A tryptophan on a helix, with an aspartate beside it, marked this site on D-glycero-beta-D-manno-heptose-1,7-bisphosphate 7-phosphatase from Vibrio cholerae serotype O1. The site ran along that helix and across an acidic loop to a neighbouring strand.

Target sequence: MAKPAVFLDRDGVINVDHGYVHDEHDFQFIEGVFEATAALQRMGYLLVLVTNQSGIARGKFSEERFISLTQWMDWNFADNGVEFDGIYYCPHHAEHGIGQYKEECDCRKPKPGMFLSARDFLNIDMANSVMVGDKAEDMMAAEAAGVGTKILVRTGKPITEQGEALATVVLDSIRDVPHYLLRVKK

The binder was a 118-residue nanobody, starting from: EVQLVESGGGLVQPGRSLTLSCAASGFTSDRVFMGWYRQAPGKQRELVAAIIGKKVFYADSVKGRFTISRDNAKNSIYLQMNSLRPEDTALYYCARPAESSSDGLLVWGQGTQVTVSS

Predicted complex (target, then binder):
Amino acid sequence: MAKPAVFLDRDGVINVDHGYVHDEHDFQFIEGVFEATAALQRMGYLLVLVTNQSGIARGKFSEERFISLTQWMDWNFADNGVEFDGIYYCPHHAEHGIGQYKEECDCRKPKPGMFLSARDFLNIDMANSVMVGDKAEDMMAAEAAGVGTKILVRTGKPITEQGEALATVVLDSIRDVPHYLLRVKK
Amino acid sequence: EVQLVESGGGLVQPGRSLTLSCAASGFTSDRVFMGWYRQAPGKQRELVAAIIGKKVFYADSVKGRFTISRDNAKNSIYLQMNSLRPEDTALYYCARPAESSSDGLLVWGQGTQVTVSS
């Protein structure tokens, strides 16, 4: 039986967006993120991270550095009782990429590739799933992938008109998402 | 000191399957990233598949054809490669982050050659 998921952007949703965050010392968890993700997991959602990492493409940090940081992040969630079911990232940029990372890919948001990969691998019920992001491209990728609920949060980039028009709701933070979903799930 | 030993490579015809194995010494946690990389002649080394705990990642070029798995009891990871194509020809490496290092350096095995040719 297909299960719904909460798809999560990283920068601006999970952690404070300082730009090209690639070091553990610069990775600041958003207040309440562990409690919120734990609640979503208890509500029966799969948890899936979907993140554009153009810093890799631009040579700001290595893919290996990103992997090490992601392992550290995964460990911190596990220590707080939260298990991600999937982690998806895009290391490409068609215009600004260097070497193998200069690519017109299908995975970079606003394209839906990461969402569709997760759907197929995890057998996700997309229509009953949720995306939590901070940018218009997050909403666009979720829409293109058939995700039913699209949530913008104010903890990242400023909310744009395009993003707001596509969003189901705008919330202050990921910490508000479980309560919102409990209200509307009926 | 972690050592990684790959095996299972060989010469196969297009459309056939191979299973690669990577045995790790000194390895005790399923929370450590482990991955398969490949390097074709004249190309840069690229990530093919990776695993952290139960989470798996695949390059777009192998999605649906390759499957990574982990056997914690044997301290090993595997790469099941189905529907092999000539462009999958490469030296395949097992890798994980260096112990105690936060700089992103990987420890590599010696590699196992996969050649797909008629």
């Amino acid at each position: 039986m297909a299960k719904p998921a909460v798809f999560l952007d990283r920068d601006g949703v999970i952690n404070v967006d300082h730009g090209y965050v690639h070091d553990e010392h610069d990775f600041q968890f958003i207040e309440g993120v562990f409690e919120a993700t734990a609640a979503l997991q208890r509500m029966g959602y799969l948890l899936v991270l979907v993140t554009n990492q153009s810093g890799i493409a631009r040579g700001k940090f290595s893919e290996e550095r990103f992997i090490s940081l992601t392992q550290w992040m995964d460990w911190n969630f596990a220590d707080n009782g939260v298990e991600f079911d999937g982690i998806y990232y895009c290391p490409h940029h068609a215009e600004h990429g260097i070497g193998q990372y200069k690519e017109e890919c299908d995975c970079r948001k606003p394209k839906p590739g990461m969402f569709l990969s997760a759907r197929d691998f995890l057998n996700i019920d997309m229509a009953n799933s949720v995306m939590v992001g901070d940018k218009a491209e997050d909403m666009m990728a979720a829409e293109a992938a058939g995700v039913g609920t699209k949530i913008l949060v104010r903890t990242g980039k400023p909310i744009t008109e395009q993003g707001e028009a596509l969003a189901t709701v705008v919330l202050d933070s990921i910490r508000d998402v479980p309560h919102y979903l409990l209200r509307v799930k009926k | 000191e972690v050592q990684l030993v790959e095996s299972g490579g060989g010469l196969v015809q297009p459309g056939r399957s191979l299973t690669l194995s990577c045995a790790a010494s000194g390895f005790t946690s399923d929370r450590v990233f482990m991955g398969w990389y490949r390097q074709a002649p004249g190309k840069q080394r690229e990530l093919v598949a990776a695993i952290i705990g139960k989470k798996v990642f695949y390059a777009d070029s192998v999605k649906g054809r390759f499957t990574i798995s982990r056997d914690n009891a044997k301290n090993s990871i595997y790469l099941q490669m189905n529907s092999l194509r000539p462009e999958d020809t490469a030296l395949y490496y097992c890798a994980r982050p260096a112990e105690s290092s936060s700089d992103g350096l990987l420890v590599w095995g010696q590699g196992t050659q996969v050649t797909v040719s008629s």

Residues were numbered sequentially along each chain, without an antibody numbering scheme. All structures and binding effects here were computed, and only experiments could confirm them. Each design was made from the best so far, the incumbent, and compared with it.

The first mutation, L106F, replaced a CDR3 leucine that rested against target E64. The design ranked far higher and became the incumbent. F106 kept that contact and also reached target I67, while binder I52 settled against target Q71 and D74. The larger ring probably covered nonpolar helix surface beyond the leucine's reach.

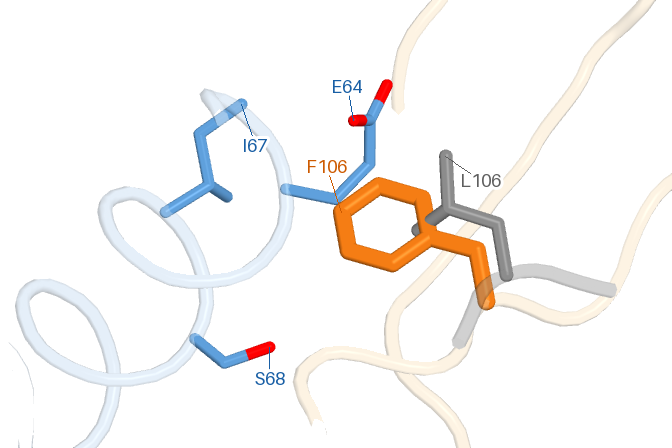
L106F beside target E64, I67 and S68, with the old side chain gray, the new one orange and target residues blue. Only one of the repeated predictions is pictured each time, with dashes for its possible hydrogen bonds; a bond that most other predictions lack is treated as absent in the text.

In K54R+K55G+S101D, two CDR2 lysines were replaced. K54 had paired with target D85. K55 had formed salt bridges with target D74 and E83, hydrogen-bonded to the F84 backbone and lain along F84 to I87. S101, in CDR3, had grazed target R65 and S68. The set was predicted to be neutral and was not kept. R54 paired with both E83 and D85, G55 made little contact, and D101 had no stable partner. New salt bridges, including binder D103 to target R65, may have offset the loss of K55.

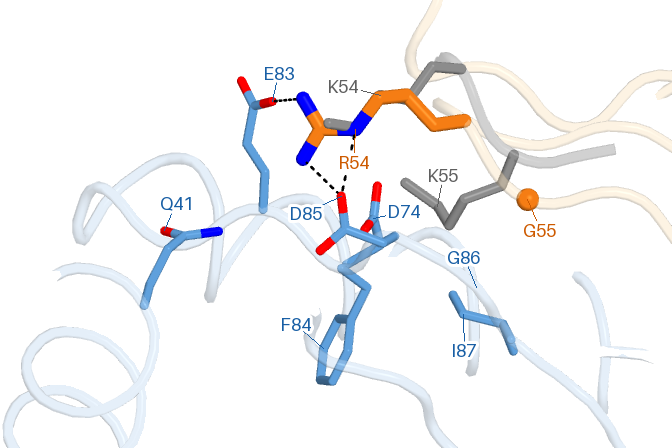
K55G and K54R near target D74 and E83 to I87.

V32I+S101T+D103S altered marginal contacts: V32 in CDR1 had brushed target Q71, and S101 and D103 had brushed target R65. The ranking was essentially unchanged, so the incumbent stayed. I32 and S103 remained peripheral and T101 made no lasting contact, which probably explained the lack of effect.

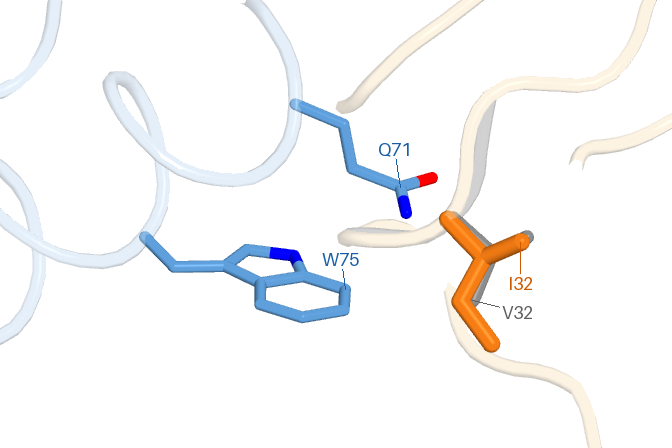
V32I beside target Q71 and W75.

V32L+K55H changed the same valine near target Q71 and the lysine bridging target D74 and E83. It underperformed severely in silico. L32 leaned on target W75, while H55 lay along target G86 to Y88 and bonded to the I87 backbone, without the salt bridges. A rigid ring may have suited this spot poorly, though neither mutation was tested alone.

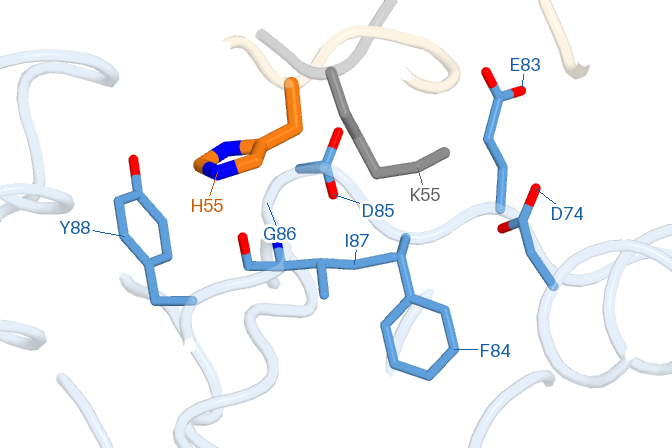
K55H with target D74 and E83 to Y88.

In F33W+S101T, the old CDR1 phenylalanine had pressed on target I67 and hydrogen-bonded through its backbone to target Q71, while the serine had only skimmed the helix. This design ranked slightly higher, and both mutations were carried forward. W33 made the same contacts and T101 had no steady ones, so the contacts did not explain the small gain.

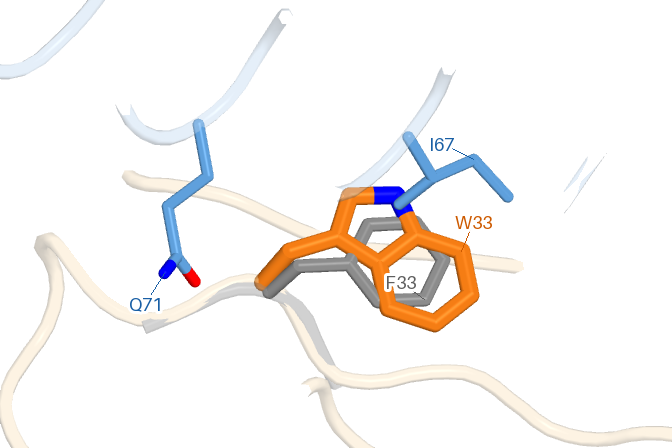
F33W against target I67 and Q71.

W33F+P97L reverted the tryptophan lying on target I67 and replaced a CDR3 proline that lightly touched target S68 and Q71. The pair was predicted to bind worse. F33 kept the tryptophan's contacts and L97 pressed against S68 and Q71, but binder I52 left the helix and binder K55 lost its bond to target F84. Extra bulk at 97 may have displaced CDR2, although the reversion could also have contributed.

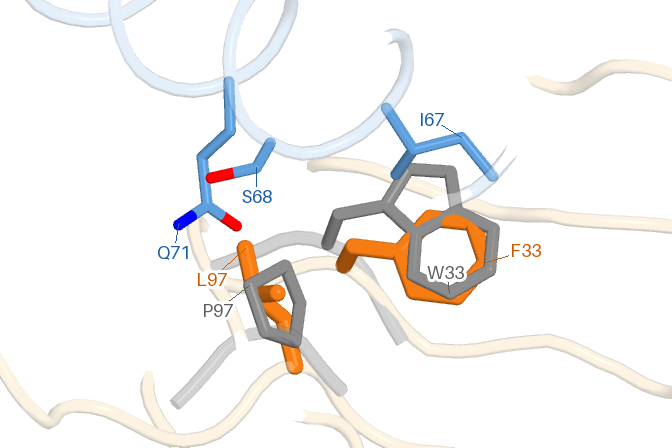
W33F and P97L with target I67, S68 and Q71.

V56W enlarged a CDR2 valine that sat against target F121. It ranked lower than the incumbent. W56 still met F121, and new contacts appeared elsewhere, including binder Q44 with target Q100. These offered no clear explanation, though the indole may have been too large to sit comfortably.

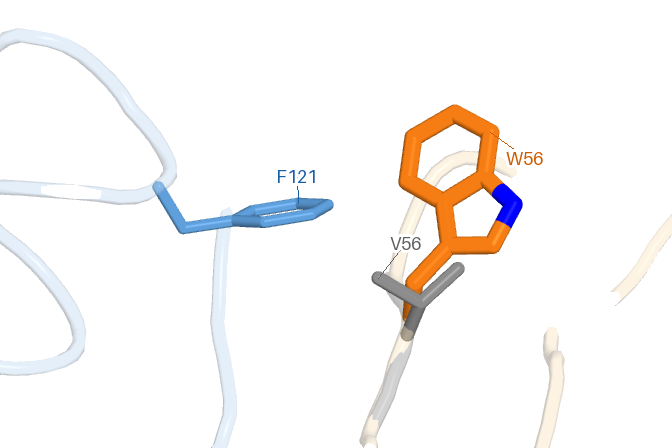
V56W beside target F121.

S102W replaced a CDR3 serine whose backbone hydrogen-bonded to target R65. The mutation was predicted to be deleterious. The backbone bond survived, but the ring found no partner of its own, and binder framework residue K63 lost its bond to target S117. The added bulk apparently brought nothing useful.

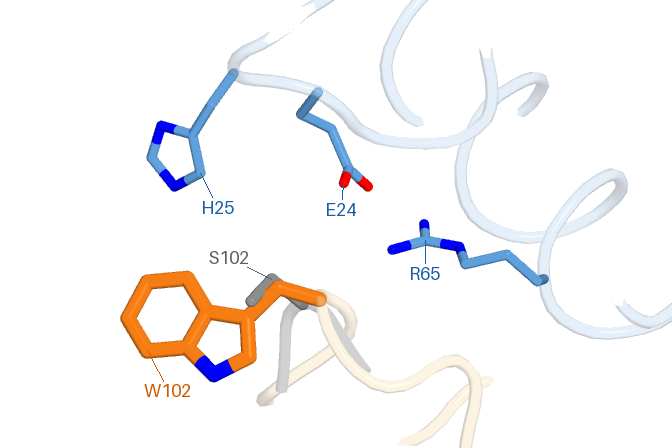
S102W near target E24, H25 and R65.

K55Y+P97N+S102E changed the lysine paired with target D74, the proline near target S68 and Q71, and the serine bonded to target R65. The design ranked far lower. Y55 bonded to the target I87 backbone and N97 to S68 and Q71, but the salt bridge, the R65 bond and binder I52's helix contacts disappeared. This echoed the earlier ring at 55 and replacement at 97, without isolating a cause.

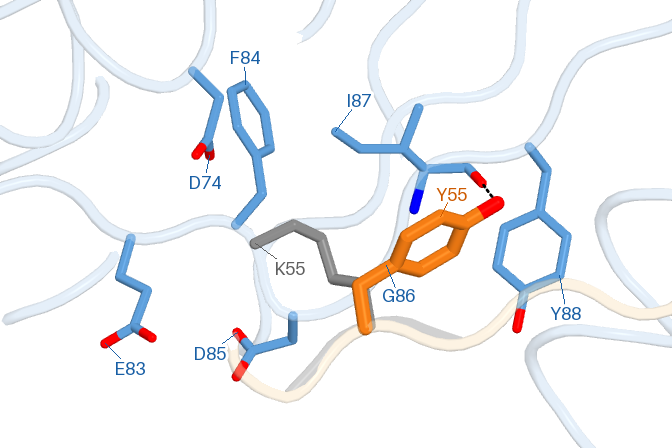
K55Y with target D74 and E83 to Y88.

W33H+G104Q+F106H replaced both aromatics covering target I67, along with a CDR3 glycine that skimmed target E64, R65 and S68. It was predicted to bind far worse, and the binder could not be placed reliably. Polar histidines plausibly weakened the hydrophobic patch, though glutamine at 104 might also have crowded the helix.

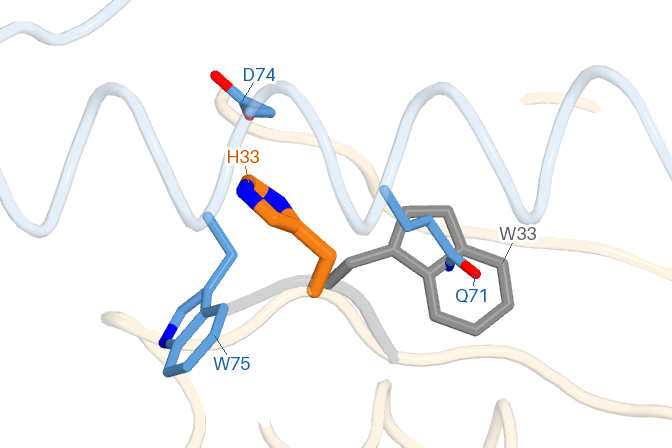
W33H near target Q71, D74 and W75, with the old binder laid onto the new pose.

R31I+G104T+F106N changed that glycine again, the phenylalanine on target E64 and I67, and a CDR1 arginine that lay on target W75 and paired with target E83. This design underperformed by a wide margin in silico. No dependable binding geometry emerged. The loss of the ring, the charge or the glycine's flexibility could each have been responsible.

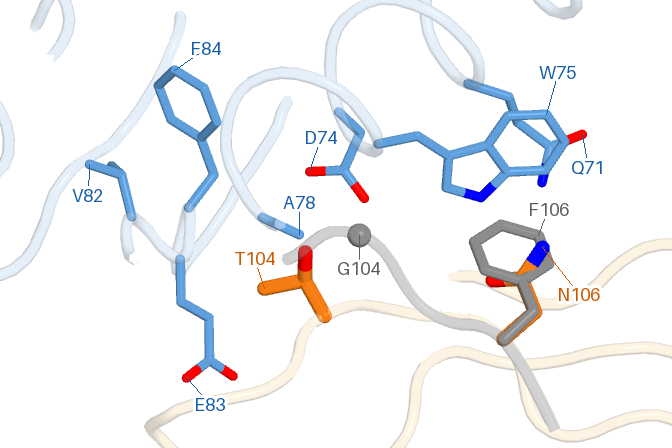
G104T and F106N near target Q71, D74, W75 and E83, with the old binder overlaid on the new pose.

R31Y+S102W exchanged the arginine at target W75 and E83 and the serine at target R65. It ranked lower. Y31 made a backbone hydrogen bond with W75 but lacked the salt bridge, while W102 kept the R65 bond. Because S102W alone had already underperformed, the tyrosine's share was uncertain.

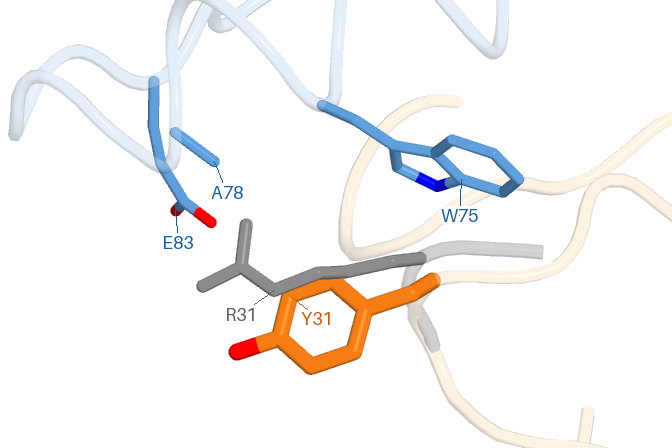
R31Y beside target W75, A78 and E83.

V32I+I52L involved the valine brushing target Q71 and the CDR2 isoleucine resting on target Q71 and D74. Predicted to bind better, it became the incumbent. I32 still only grazed Q71, and L52 retained just the D74 contact. The contacts did not account for the gain, which perhaps reflected a subtler improvement in shape.

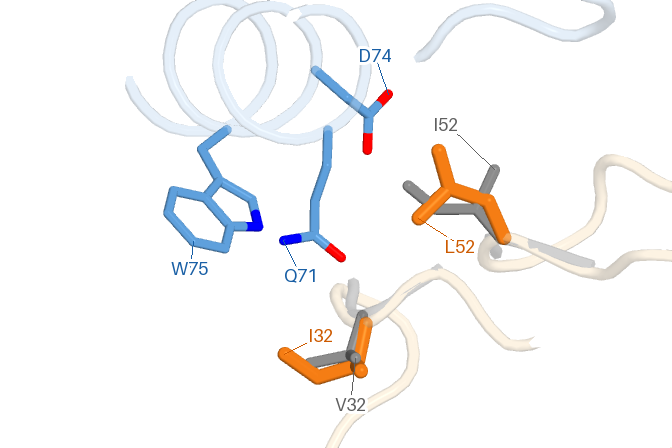
I52L and V32I with target Q71, D74 and W75.

D30E+K55S+F57N replaced the lysine bonded to target D74 and F84, plus residues in CDR1 and CDR2 that had no stable contacts. It outperformed the incumbent in silico, and all three mutations were kept. S55 hydrogen-bonded to the backbone of target G86 and N57 to that of target I87, while E30 sat near the like-charged target E83. Short polar side chains probably suited the strand's exposed backbone, although no single mutation could be credited.

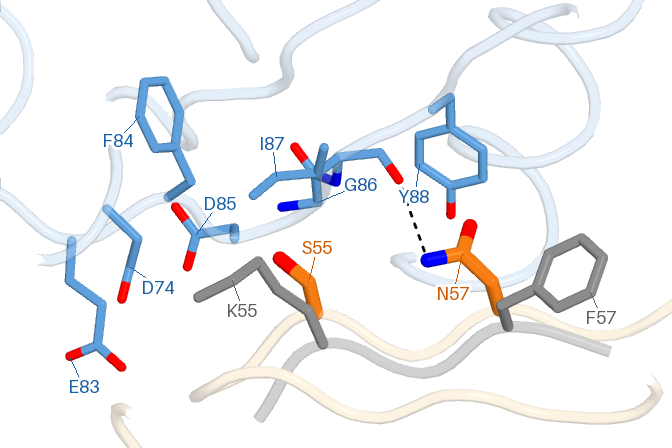
K55S and F57N along target E83 to Y88, with D74 nearby.

L52R+N57L swapped the leucine against target D74 and the asparagine bonded to target I87. The pair was predicted to be strongly deleterious. R52 formed a salt bridge with D74 and L57 nestled among target I67, I87 and Y89, but the pose shifted and binder R31 lost its bonds to target D74 and W75. The new contacts apparently could not repay those losses and the missing strand bond.

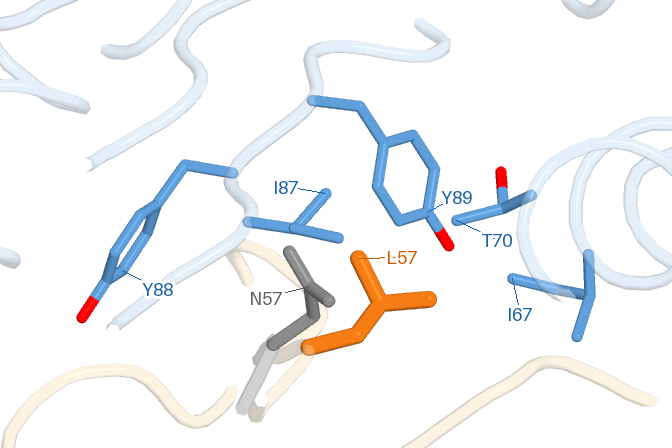
N57L near target I67, I87 and Y89, with the old binder superimposed on the new pose.

N57F+F106L restored two starting residues, removing the asparagine at target I87 and the ring on target E64 and I67. It ranked lower, leaving the incumbent in place. F57 found no steady partner and L106 no longer reached I67. This fitted the earlier gain from L106F alone, and the lost backbone bond may have added to the cost.

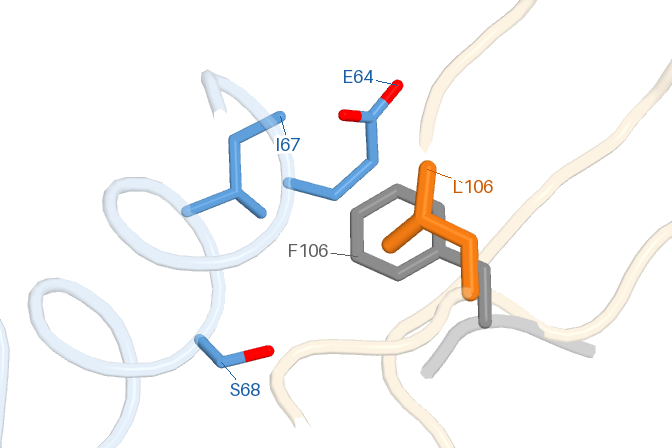
F106L beside target E64, I67 and S68.

The best design overall carried D30E+V32I+F33W+I52L+K55S+F57N+S101T+L106F. It ranked far higher than the start, and its interface was modelled with confidence.

Final sequence: EVQLVESGGGLVQPGRSLTLSCAASGFTSERIWMGWYRQAPGKQRELVAAILGKSVNYADSVKGRFTISRDNAKNSIYLQMNSLRPEDTALYYCARPAESTSDGLFVWGQGTQVTVSS

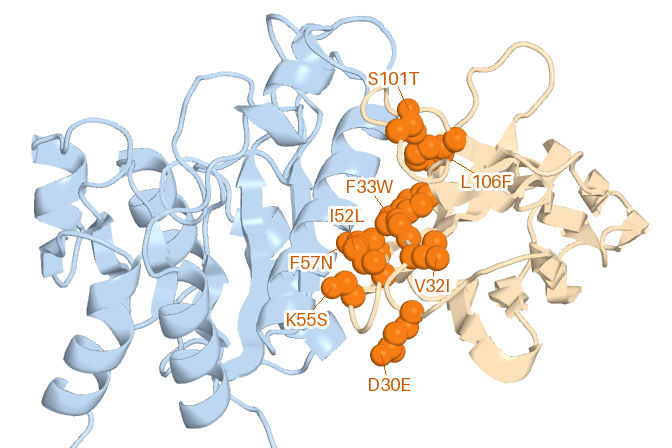
The whole final complex, with the target pale blue, the binder pale orange and side chains that differ from the start as orange spheres.

The predictions favoured a binder that covered target I67 with aromatic side chains at positions 106 and 33. Phenylalanine at 106 had the clearest support, as the only gain isolated by a single mutation. Along the target strand at G86 and I87, they favoured short hydrogen-bonding residues, with serine at 55 and asparagine at 57 introduced together. Around the acidic patch, the best model placed binder R31 against target D74, W75 and E83, binder K54 against target D85, and an aliphatic residue at 52 against D74. Binder V56 and Y58 covered target F121.

The predictions disfavoured tryptophan at binder position 56 or 102. With less certainty, because the mutations came in groups, they also argued against rings at 55, polar residues at 106, arginine at 52 combined with leucine at 57, and replacing R31, P97 or G104.